# Mutations in a minibinder against a ToxN/AbiQ family toxin

The target was a ToxN/AbiQ family toxin from a bacterial type III toxin-antitoxin system.

Target sequence: MAEAIKYGFYTVNPDYLEYLNQIDSEVYYNPSYRNSIKPFVGIIVGIENYNYFIPISSAKEKHKRWKNVSDEHFLIYEVIDNNITINGDIYKYYSDEEKMHILSILDIKKMIPVPNGCYERIEFDELDDIRYKDLFEKEYAFCLKVKTKVLKKVEKLYQKQKETGTIRRANCNFSELEKAMLDWK

Starting binder sequence: MSLITREFLFIVEELIDEVLDEKYPWDEVPDEDFTLTSEDIEAVLERFRVYVGEDQLEAYRKYLENFYLEQ

The two are predicted to dock like this:
């Protein structure tokens, strides 16, 4: 029996991620995903009601120049005092007194369809590392706050790709990946 | 108190999308690290002024210029 997935954080089977990555190199896959938690946001997309999963990626220096929100991504961030700096963390101007601490990216253009049995809900209460748990809770709170905006942008991007047949730079090919999903095992 | 809030920042960023959508066909919209002209920034701010007071508006001008203005 198929279950409708709920908006939330999931992991995706790394064998499946590797399979998709071999078909479309824009799909995120890294061998480290087998040894650490790679979170995705689970959603339902399109008339077919496919389960899609949007990767949450670690912040990098390049993300300082990205829009905070676009049709293709959301920066996930918090606002902190300018005096607080952790070496290696990614910060962006906010105001004279505060700065934006970029936690991660909800990367809509990299979303992938995933079949039943290849995803698992993340339970924050079961995480051992308190700082890792705190990070996920901050990210989840952000994603909940922007849920309606996320769903609108997802549908816009999905439908435009289907209608035009045009794959923007760095975007996953949703039609190709849907065919690959149907061929999986 | 910060003159910039997360909620209004989302609105400002959505208004950038409106300005860009008027400027470009869907498949020619600039990449994630695009720039804006001064005219684009003023167009965004003109749309945004209905949400905030003048000192807040100036804080958002500074934000937009800092991150998006052509080099």
């Amino acid at each position: 029996m198929a279950e409708a997935i709920k908006y939330g954080f999931y992991t995706v089977n790394p064998d499946y991620l590797e399979y998709l990555n071999q078909i479309d190199s824009e799909v995120y896959y890294n061998p480290s995903y087998r040894n650490s938690i790679k979170p995705f946001v689970g959603i339902i997309v399109g008339i077919e009601n496919y389960n899609y999963f949007i990767p949450i990626s670690s912040a990098k220096e390049k993300h300082k120049r990205w829009k905070n929100v676009s049709d293709e991504h959301f920066l996930i961030y918090e606002v902190i005092d300018n005096n607080i700096t952790i070496n290696g963390d990614i910060y962006k101007y906010y105001s004279d007194e505060e700065k934006m601490h970029i936690l991660s990216i909800l990367d809509i253009k990299k979303m992938i369809p995933v079949p039943n049995g290849c995803y698992e809900r993340i339970e924050f209460d079961e995480l051992d590392d308190i700082r890792y748990k705190d990070l996920f809770e901050k990210e989840y709170a952000f994603c909940l706050k922007v849920k309606t905006k996320v769903l609108k942008k997802v549908e816009k991007l999905y439908q435009k790709q289907k209608e035009t047949g045009t794959i923007r730079r760095a975007n996953c090919n949703f039609s190709e990946l849907e065919k690959a999903m149907l061929d999986w095992k | 108190m910060s003159l910039i809030t997360r909620e209004f920042l989302f609105i400002v960023e959505e208004l950038i999308d409106e300005v860009l959508d008027e400027k470009y066909p869907w498949d020619e919209v600039p990449d994630e690290d695009f720039t804006l002209t001064s005219e684009d920034i003023e167009a965004v701010l003109e749309r945004f002024r209905v949400y905030v007071g003048e000192d807040q508006l100036e804080a958002y001008r500074k934000y937009l210029e800092n991150f998006y203005l052509e080099q």

Every structure and binding outcome described here was predicted by computation, not measured.

## Step 1: Asp31Ser

Of the starting design and its Asp31Ser variant, the better predicted binder was the variant. In the binder's loop, Asp31 had formed a salt bridge with target Arg169. Serine instead lay against target Glu72 and hydrogen-bonded to it, while binder Glu13 gained a salt bridge with target Lys67. A neutral hydroxyl plausibly suited this acidic neighbour better than a carboxylate did. The variant became the parent, the design on which the next mutation was made.

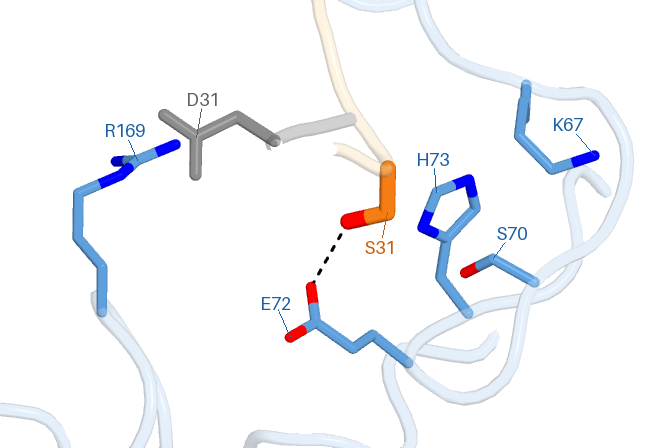
Asp31Ser near target Lys67, Glu72 and Arg169, with the old side chain in gray, the new one in orange and target residues in blue. In every panel, a dashed line is a polar contact in that particular model; the text counts only contacts that most of the models share.

## Step 2: Asp17Ser

The Asp17Ser variant was compared with the parent, and its predicted binding was judged worse. Asp17, in binder helix 1, had paired with target Lys67 despite sitting near the like charge of target Asp71. Serine hardly reached either residue, and the bridge from binder Glu13 to Lys67 also disappeared. Losing these attractions apparently outweighed any relief from repulsion, so Asp17 stayed.

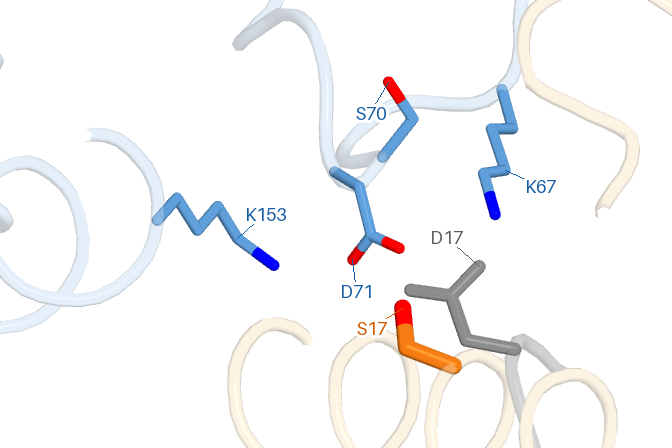
Asp17Ser with target Lys67, Asp71 and Lys153.

## Step 3: Asp33Phe

Asp33Phe was a probable large impairment to modelled binding. The loop aspartate had rested against target Arg65 and formed a salt bridge with it. With phenylalanine, the binder could not be placed reliably on the target, so there were no new contacts to interpret. Trading a charge partner for a bulky, uncharged ring was a plausible cause. The mutation was dropped.

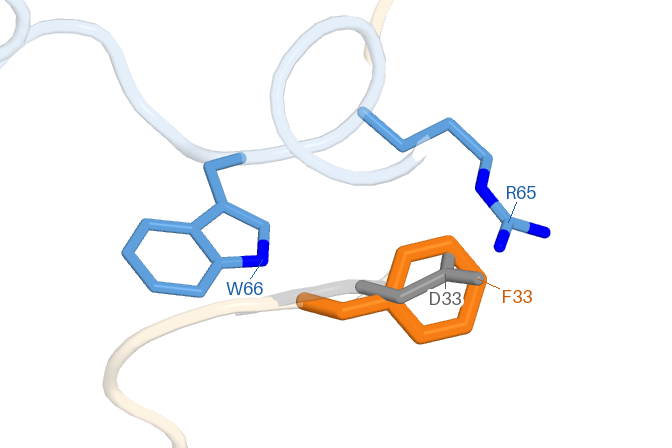
Asp33Phe with target Arg65 and Trp66.

## Step 4: Asp27Gly

Asp27Gly registered as a large predicted improvement on the parent. This loop residue had leaned on target Thr166, whereas glycine only grazed target Arg168. The gains lay elsewhere: binder Trp26 formed a hydrogen bond to target Asp71, and the backbones of binder Asp33 and Phe34 bonded to the backbone of target Arg65. Glycine permits conformations that other residues disfavor, and may have let the loop settle more closely against the target. The new parent carried both Asp27Gly and Asp31Ser.

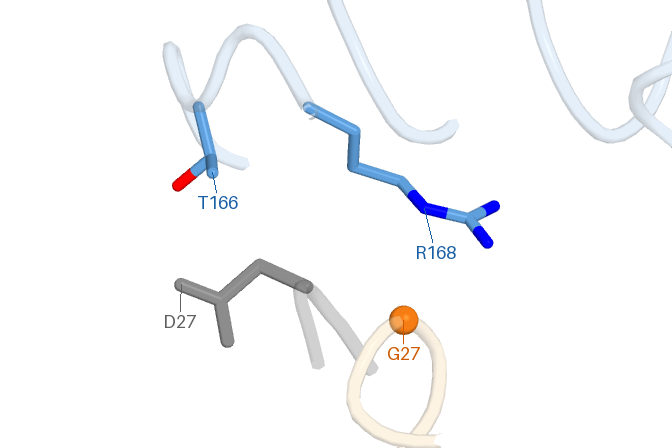
Asp27Gly with target Thr166 and Arg168.

## Step 5: Ser31Ala

Carrying Ser31Ala, the design was expected to bind far more weakly than the parent. Ser31 had been hydrogen-bonded to target Glu72 and, backbone to backbone, to target Lys67. Alanine still touched Glu72 but made neither bond, and binder Trp26 lost its bond to target Asp71. Since alanine is serine without the hydroxyl, that group probably helped hold the loop in position. Serine was retained.

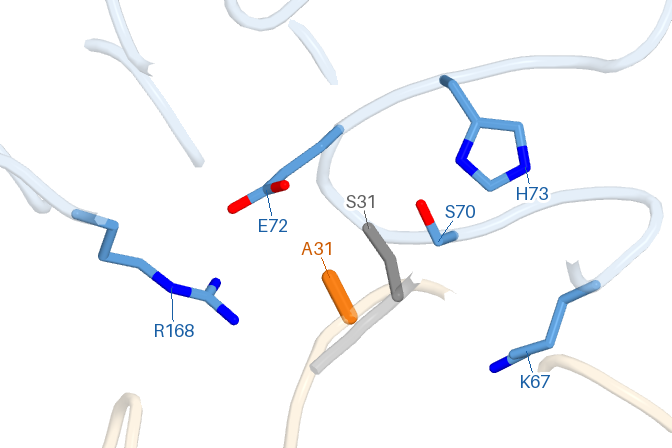
Ser31Ala with target Lys67, Ser70 and Glu72.

## Step 6: Glu13Lys

Between the parent and the Glu13Lys variant, the better predicted binder was the parent, by a wide margin. From helix 1, Glu13 had formed a salt bridge with target Lys67 while lying against target Asn68 and Val69. The variant gave no dependable binding arrangement. Reversing the charge presumably replaced an attraction to Lys67 with a repulsion. The parent was unchanged.

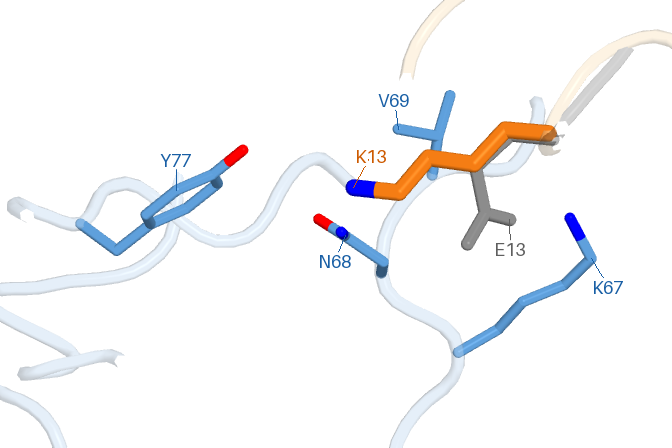
Glu13Lys, with the variant laid onto the parent's pose, beside target Lys67, Asn68 and Val69.

## Step 7: Phe10Asp

When Phe10Asp was assessed against the parent, its computed binding was far worse. The ring of Phe10, in helix 1, had covered target Val69, Val146 and Lys149. Aspartate kept the Val69 contact and formed a salt bridge with Lys149, but no longer reached Val146. The new charge pair was probably poor compensation for lost hydrophobic packing, especially as a carboxylate is costly to withdraw from water. Phe10 was kept.

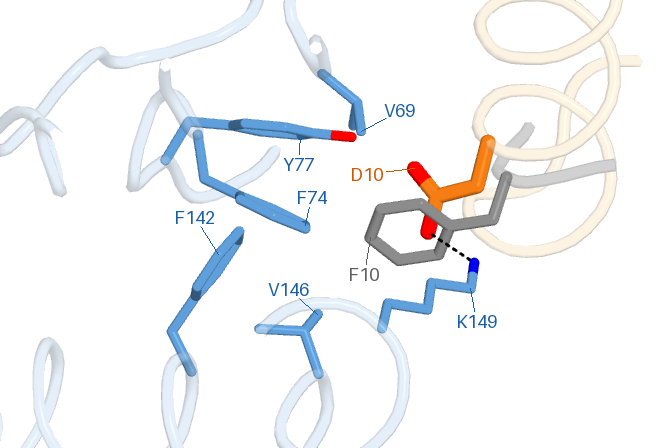
Phe10Asp with target Val69, Phe142, Val146 and Lys149.

## Step 8: Val29Thr

For Val29Thr, the prediction was a severe impairment. The loop valine had only brushed target Arg168, and threonine made a backbone hydrogen bond to it. However, binder Trp26 lost its bond to target Asp71, and binder Phe34 lost its backbone bond to target Arg65. Although similar to valine in shape, the more polar threonine may have shifted the loop away from its better arrangement. It was not carried forward.

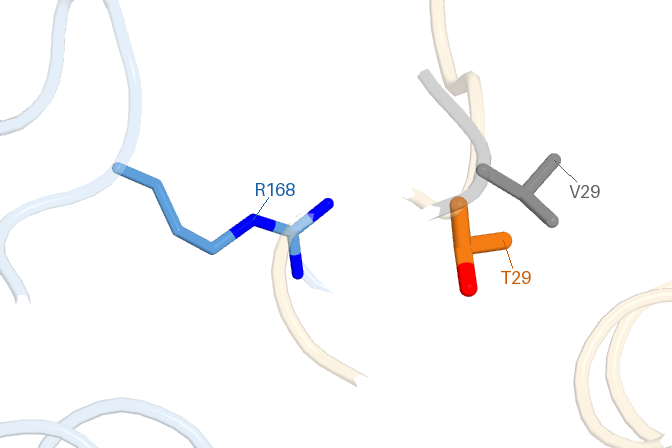
Val29Thr with target Arg168.

## Step 9: Ser2Tyr

Ser2Tyr came out as a large predicted regression from the parent. In the loop at the binder's N-terminus, Ser2 had made only glancing contact with target Tyr94, Ser95 and Glu98. Tyrosine settled against Glu98, with no evident change elsewhere. The contacts did not explain this result, and Ser2 remained.

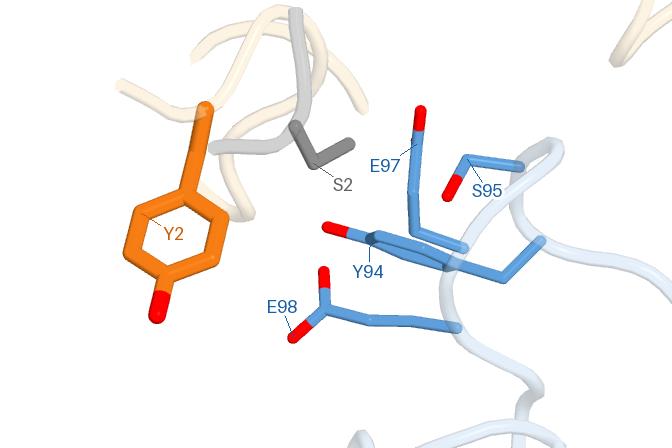
Ser2Tyr with target Tyr94, Ser95 and Glu98.

## Step 10: Ser31Arg

With Ser31Arg, the design was predicted to be a much weaker binder than the parent. Arginine stayed against target Glu72 and reached target Asp71 to form a salt bridge, but gave up serine's hydrogen bonds to Glu72 and the backbone of target Lys67. Binder Trp26 also lost its bond to Asp71. The long side chain may have gained its charge partner at the expense of the surrounding network. The parent kept serine.

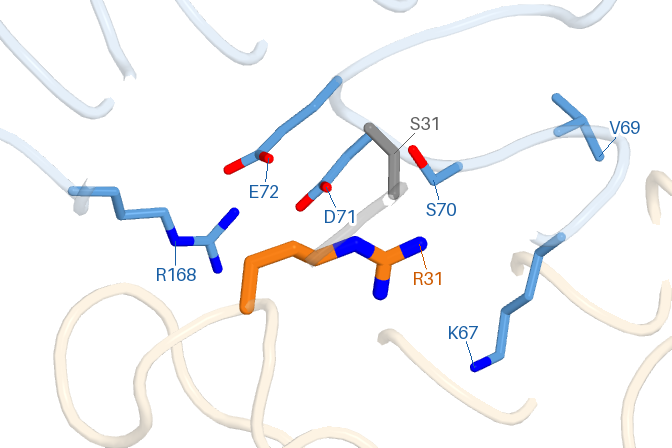
Ser31Arg, with the old binder laid onto the new pose, beside target Lys67, Asp71 and Glu72.

## Step 11: Glu13Ile

Of the parent and the Glu13Ile variant, the far better binder in the predictions was the parent. Isoleucine offered nonpolar surface where glutamate had met target Asn68 and Val69, but no charge for target Lys67, and the modelling found no reliable placement. Together with Glu13Lys, this suggested that losing the acidic side chain was costly even without adding a positive charge. Glu13 stayed.

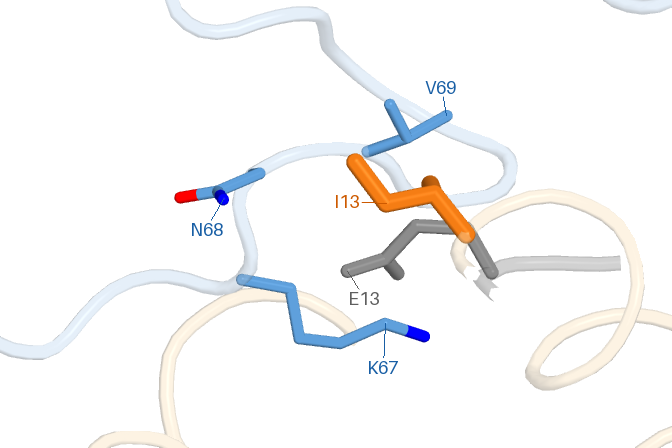
Glu13Ile with target Lys67, Asn68 and Val69.

## Step 12: Ser31Leu

Ser31Leu was a probable major setback for computed binding. Leucine had no hydroxyl to reproduce serine's bond to target Glu72, and the variant's position on the target was uncertain. Bulk may have contributed, but the small alanine had also fared poorly. The simplest reading of all the variants here was a preference for a compact hydrogen-bond donor, and serine was again retained.

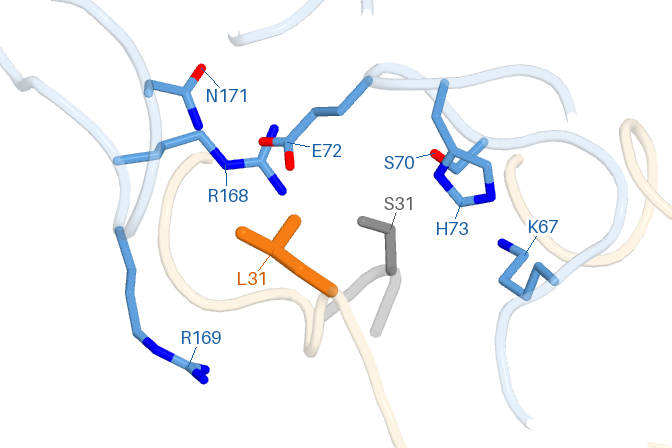
Ser31Leu with target Lys67, Glu72, His73 and Arg168.

## Step 13: Asp33Glu

Asp33Glu marked a steep regression from the parent in predicted binding. Glutamate preserved the salt bridge with target Arg65 and lay against both Arg65 and target Trp66. Yet its backbone bond to Arg65 was gone, as were the bonds from binder Ser31 to the target Lys67 backbone and from binder Trp26 to target Asp71. Charge alone thus seemed insufficient: the extra methylene may have displaced the loop. Aspartate, shorter than either replacement tried, was kept.

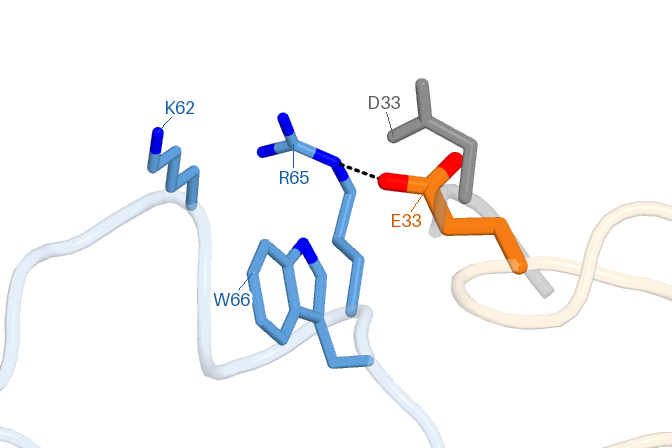
Asp33Glu with target Arg65 and Trp66.

## Step 14: Lys62Phe

Bearing Lys62Phe, the binder was expected to hold the target far more weakly than the parent did. Binder Lys62, in helix 3, had rested on target Tyr93 and formed a salt bridge with target Asp96. No trustworthy complex emerged for the variant. A ring could in principle meet Tyr93 but could not pair with Asp96, so the lost charge was a likely factor. The mutation was set aside.

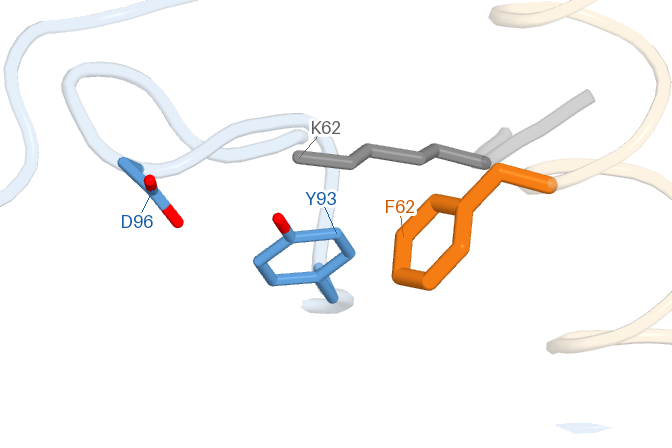
Lys62Phe with target Tyr93 and Asp96.

## Step 15: Phe67Val

Between the parent and the Phe67Val variant, the better predicted binder was the variant. In helix 3, Phe67 had contacted target Asn68, Lys92 and Met100, with a backbone hydrogen bond to Lys92. Valine sat against target Tyr93 instead. In helix 1, binder Arg6 gained packing against target Tyr77, and binder Ile16 against target Lys67. The smaller side chain may have allowed both helices to seat better. The mutation was carried forward.

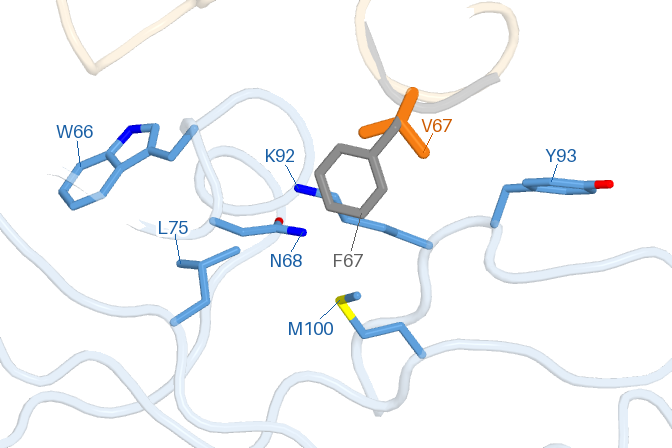
Phe67Val with target Asn68, Lys92, Tyr93 and Met100.

## Asp27Gly, Asp31Ser and Phe67Val together

The best design of the series combined these three mutations. Its interface was modelled with confidence, and it was predicted to bind far better than the starting design.

Final binder sequence: MSLITREFLFIVEELIDEVLDEKYPWGEVPSEDFTLTSEDIEAVLERFRVYVGEDQLEAYRKYLENVYLEQ

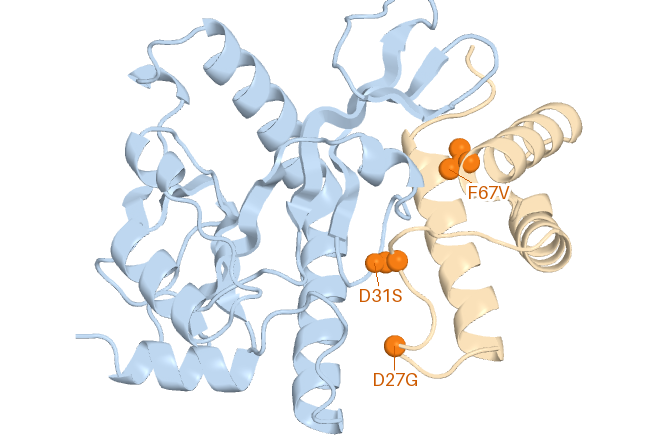
The whole final complex, with the target in pale blue, the binder in pale orange and the changes Asp27Gly, Asp31Ser and Phe67Val as orange spheres.

## What the predictions favored

Along binder helix 1, the predictions favored a hydrophobic ring at position 10, facing target Val69 and Val146, and acidic side chains at 13 and 17, facing target Lys67. In helix 3, they favored lysine at 62, paired with target Asp96, and a compact valine over phenylalanine at 67.

The binder's loop did best with glycine at 27, valine at 29, serine at 31 and aspartate at 33. This combination placed a hydroxyl at target Glu72, bonded the loop's backbone to target Arg65 and Lys67, and accompanied the bond from binder Trp26 to target Asp71. Trp26 itself was never mutated, so its importance remained an inference.

The changes to avoid, on these predictions, were removing the charges at binder positions 13, 17, 33 or 62, putting an acid at 10 or tyrosine at 2, and disturbing the loop's hydrogen bonds. A new salt bridge did not rescue Phe10Asp or Ser31Arg, and even changes as conservative as Val29Thr and Asp33Glu carried a large predicted cost.